Tuning a nanobody against a DUF3791 protein

The target, a DUF3791 domain-containing protein from Prevotellaceae: MSKQVMDRIEYLVLLVAEFAAHNRVSEAKAYRYLNQYGALALCDKHYNVMHTLSVEENIQTLREYCQRRGGNL

The starting nanobody, numbered sequentially along its chain: QVQLQESGGGLVQAGGSLKLSCTASGLTLEYFGMGWFRQIARKKREFVASISSSDGRTNYLDSVKGRFIISRDDAKNTLYLQMNSLKPEDTAVYYCAATDFPFASTDEEDYDYWGQGTQVTVSS

The site was mostly helical. On the target, L42, V49, M50, Y65 and the loop residue L53 offered hydrophobic surface, alongside polar H46 and T61, basic K45, R68 and R69, and acidic E57 and E64. The nanobody met it mainly through CDR3. All structures here were modeled, so every effect on binding is a prediction, not a measurement. Each variant was compared with the parent sequence, the best design up to that point.

P102N+F103L, in CDR3, scored below the parent sequence. Binder P102 had rested on target T61, and binder F103 on target V49 and L53. The variant had no reliable pose to show what replaced these contacts. Proline restricts a backbone, so its removal may have loosened the loop.

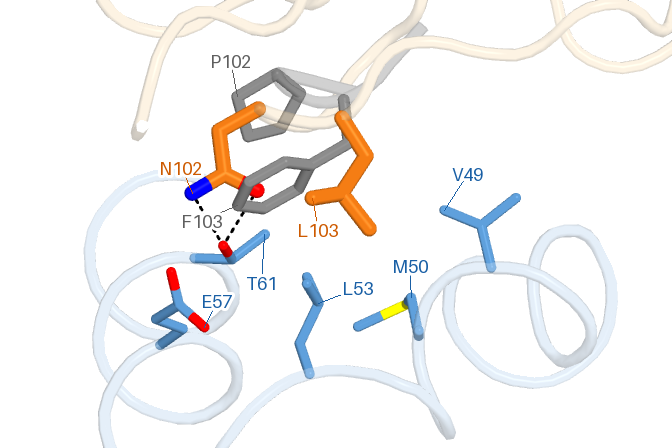
P102N+F103L near target V49, L53 and T61, with old side chains gray, new ones orange and target residues blue. Here and below, any dashes link polar atoms that lie close in one sampled model; the text follows the consensus of the predictions, so the two can differ.

F103L alone scored about level with the parent sequence, which was retained. Leucine still touched target L53 but no longer V49, while binder D100 traded salt bridges with target R68 and R69 for one with K45. This tolerance pointed to P102N, or the pairing, as the earlier problem.

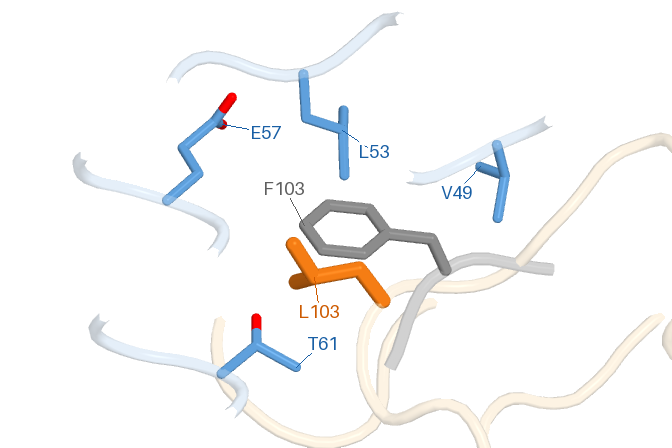
F103L beside target V49 and L53.

With T99Y+D100T, the design scored below the parent sequence. Binder T99 had only grazed target H46, whereas binder D100 had lain against target Y65 and paired with R68 and R69. Threonine cannot form those salt bridges, a plausible cost, but no dependable pose emerged to confirm it.

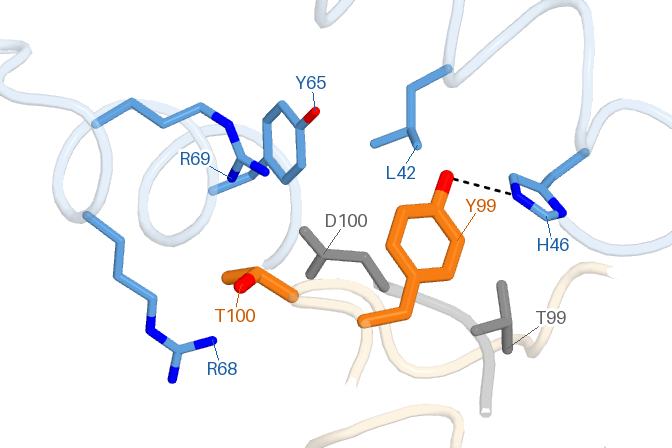
T99Y+D100T near target H46, Y65, R68 and R69.

F101Y+E109D+D112Y scored much like the parent sequence and was not adopted. Binder F101 had spanned target L42, H46, V49, M50 and T61. In a shifted pose, the tyrosine at 101 touched target L42 and Y65 and hydrogen bonded to H46. Binder D112's salt bridge to target K45 vanished, as did binder E109's faint contact there, so gains and losses may have canceled.

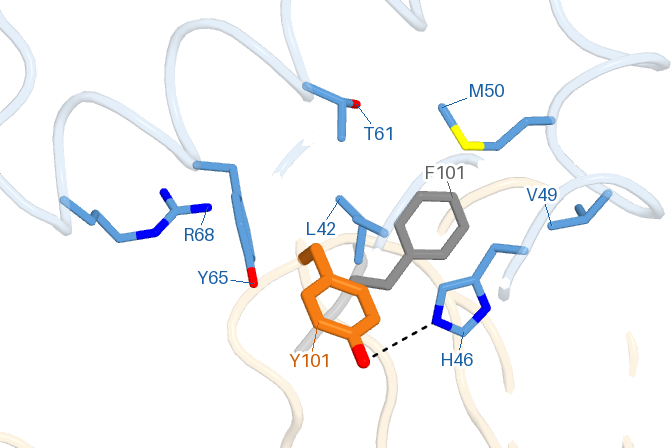
F101Y among target L42, H46 and Y65.

F103Y scored above the parent sequence and replaced it. The ring kept its contacts with target V49 and L53, and binder D55 no longer sat near the like-charged target E57. Less repulsion may have helped, though the hydroxyl showed no clear partner in this model.

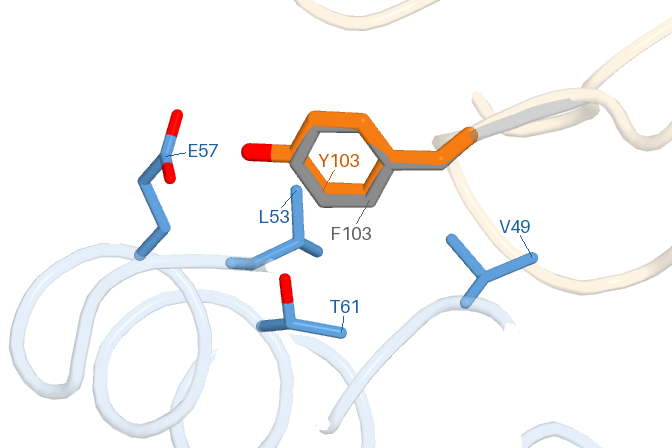
F103Y beside target V49, L53 and E57.

F101L+E109D scored below the new parent sequence and gave no trustworthy pose. Since binder E109 had hardly reached target K45, losing the broad hydrophobic contact of binder F101 seemed the likelier cause, though the mutations were not separated.

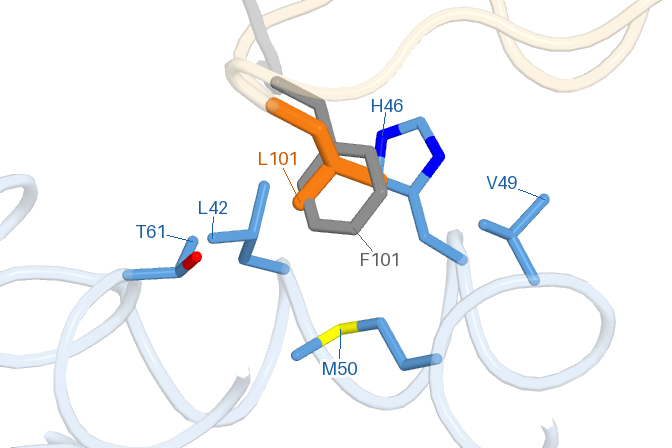
F101L near target L42, H46, V49 and M50.

Y31F+S54R scored far above the parent sequence and was carried forward. In CDR1, phenylalanine lay against target R68 just as tyrosine had. In CDR2, serine had made no lasting contact, but the long arginine reached target Q60, hydrogen bonded to T61 and formed a salt bridge with E64. That new polar anchor probably explained the gain, although S54R was never tested alone.

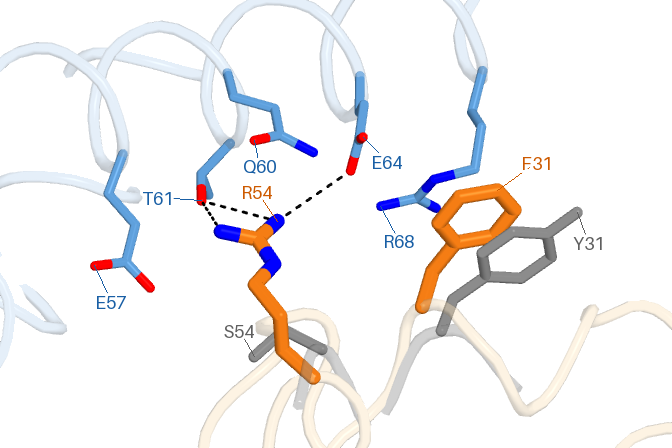
Y31F+S54R with target Q60, T61, E64 and R68.

Y103R scored far below the parent sequence. The binder's tyrosine had covered target V49 and L53 and by now also hydrogen bonded to E57. Arginine kept L53 but left V49, engaging target T61 and E64 instead. The pose moved, binder R54 lost its bond to target T61, and binder D100 lost target R68 and R69. The new arginine apparently competed for partners that R54 already served.

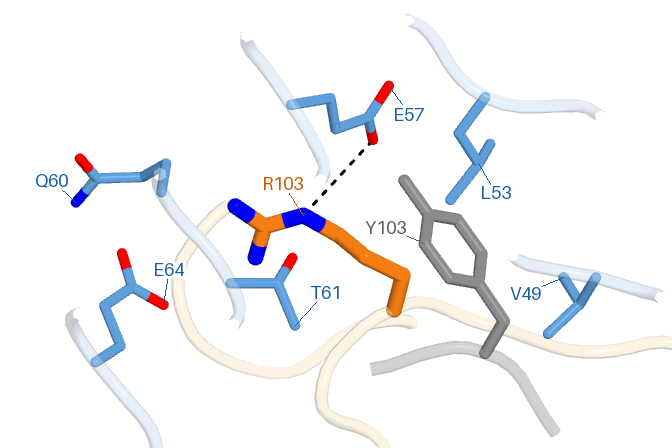
Y103R near target L53, T61 and E64.

The CDR3 pair D100E+F101V scored below the parent sequence. The longer glutamate only brushed the target and lacked aspartate's salt bridges to target R68 and R69. Valine retained target L42, H46 and M50 but fell short of V49 and T61, so both positions gave up contact.

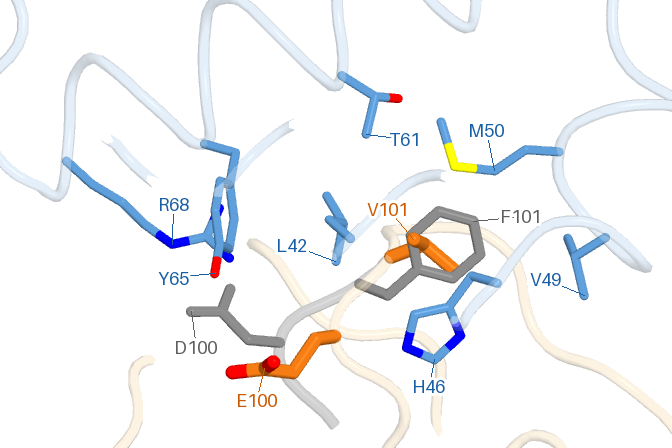
D100E+F101V near target L42, H46, M50 and R68.

On its own, F101V scored far below the parent sequence. Valine touched only target L42 and H46, probably leaving too much hydrophobic surface uncovered. Binder D100 also lost target R69, and binder D110 its backbone hydrogen bond to target K45. The contacts did not explain why the preceding pair had suffered less.

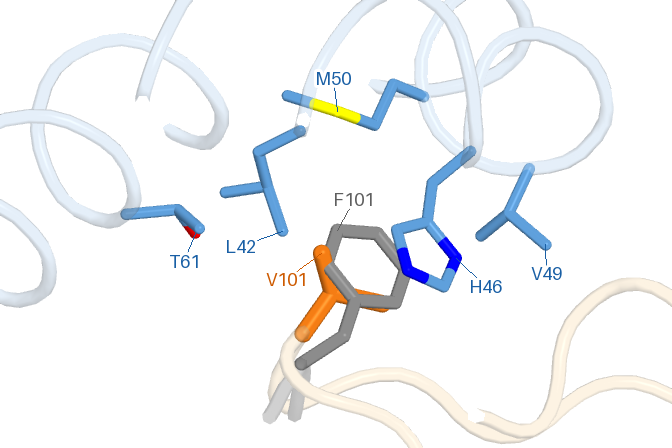
F101V near target L42, H46, V49 and M50.

P102M+Y103F+D112E also scored far below the parent sequence. It removed the binder's proline over target T61 and the hydroxyl bonded to target E57, and lengthened the acid paired with target K45. With the pose uncertain, the loss could not be assigned to any one mutation.

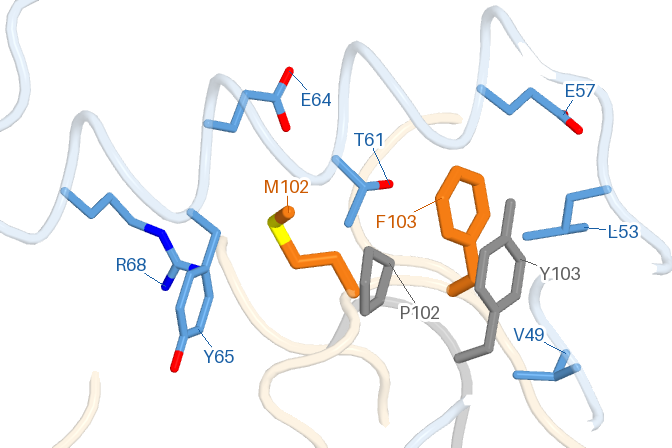
P102M and Y103F near target V49, L53, E57 and T61.

For F32Y+D100E, the score fell far below that of the parent sequence. Either ring at binder position 32, in CDR1, merely skimmed target R68. Glutamate kept target Y65 and R69 and added a hydrogen bond to Y65, but lost the R68 salt bridge, while binder Y103 slipped off target V49. The extra length may have displaced CDR3.

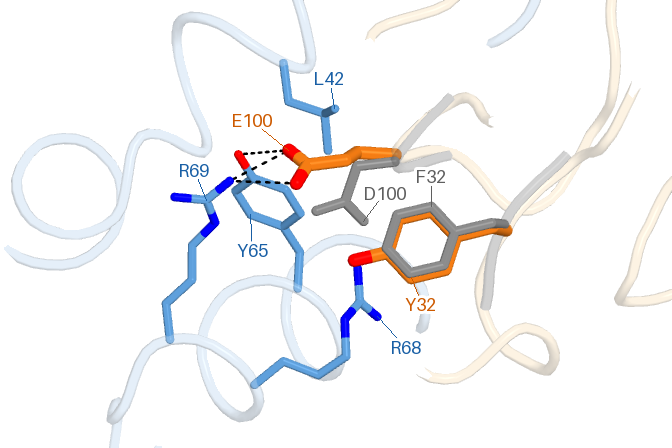
F32Y+D100E near target Y65, R68 and R69.

F101V+S105L+D110L scored above the parent sequence and took its place. Valine again touched only target L42 and H46. However, leucine at 105 covered target V49, where serine had made no stable contact, and leucine at 110 lay against target K45 and H46, replacing a backbone hydrogen bond to K45. Because F101V alone had been costly, the leucines together appeared to more than compensate, though their separate shares were unknown.

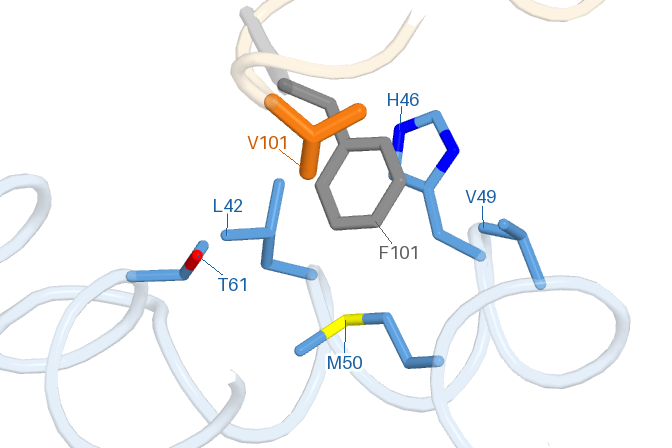
F101V beside target L42 and H46.

Reverting with Y103F scored below this parent sequence. The binder's tyrosine had been hydrogen bonding to target E57 and T61. Phenylalanine kept target V49 and L53 and added M50, but could make neither bond. The hydroxyl thus seemed to suit this border between hydrophobic and polar surface.

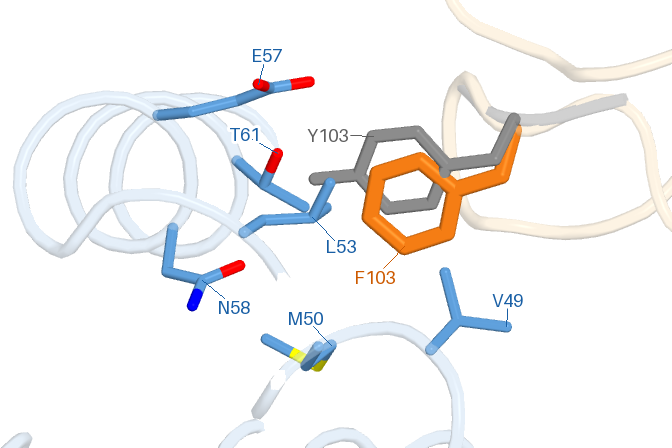
Y103F among target V49, M50, L53, E57 and T61.

L110F+D112N scored far below the parent sequence. Phenylalanine met target K45 and H46 as leucine had, whereas neutral asparagine lost aspartate's salt bridge and scarcely reached K45. The missing charge was the visible difference, although the bulkier ring could also have contributed.

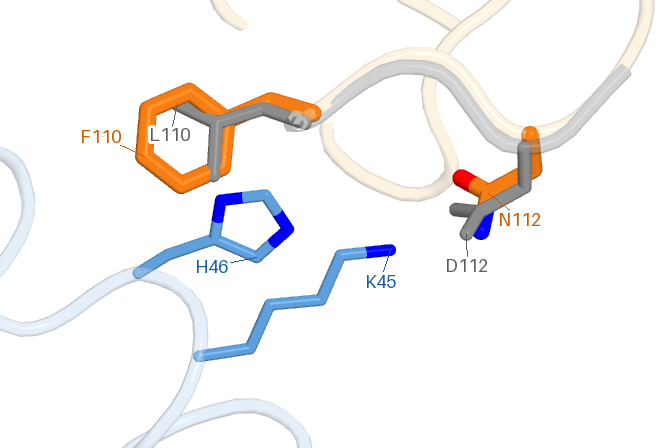
L110F+D112N beside target K45 and H46.

T99V+D112L came in below the parent sequence. Binder position 99 stayed at the fringe of target H46, and leucine at 112 could not keep the salt bridge to target K45. Binder D100 took over that lysine but left target Y65 and lost its backbone bond to R68, suggesting that the loop compensated at a price.

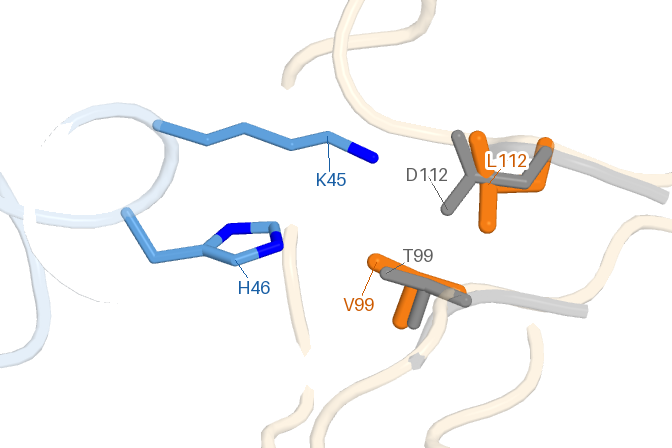
T99V+D112L beside target K45 and H46.

T99S+L110E scored below the parent sequence. Serine, like threonine, made little contact with target H46. Glutamate hydrogen bonded to that histidine but gave up leucine's packing and formed no salt bridge with target K45. Nonpolar contact with the lysine's carbon chain and the histidine's ring seemed more useful here than another acid.

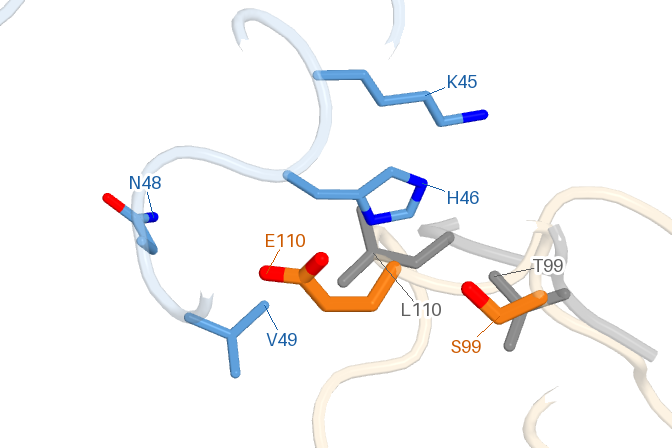
T99S+L110E near target K45 and H46.

The best design was therefore the variant that introduced F101V+S105L+D110L, which also inherited F103Y and Y31F+S54R. It scored far above the starting nanobody, and its interface was predicted with confidence.

Its sequence: QVQLQESGGGLVQAGGSLKLSCTASGLTLEFFGMGWFRQIARKKREFVASISSRDGRTNYLDSVKGRFIISRDDAKNTLYLQMNSLKPEDTAVYYCAATDVPYALTDEELYDYWGQGTQVTVSS

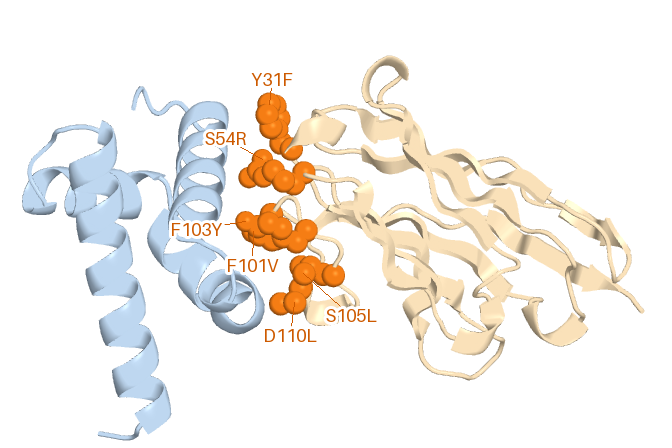
The final complex, with the target pale blue, the binder pale orange and side chains that differ from the start as orange spheres.

The predictions favored a hydrophobic CDR3 surface bordered by well-placed charges. On the binder, V101, L105 and L110 together covered target L42, K45, H46 and V49, with valine succeeding at 101 only alongside the two leucines. Binder position 103 favored tyrosine, whose ring lay on target V49 and L53 while its hydroxyl reached E57 and T61. Proline at 102 sat on target T61, and the binder's phenylalanines at 31 and 32 met target E64 and R68.

Around this core, the models favored binder R54 against target E57 and E64, binder D100 against target R68, and binder D112 against target K45. They argued against arginine at binder position 103 and against shrinking 101 without adding hydrophobic contact nearby. Less firmly, since these mutations came in combinations, they disfavored replacing binder P102 or D100, neutralizing D112, or putting an acid at 110.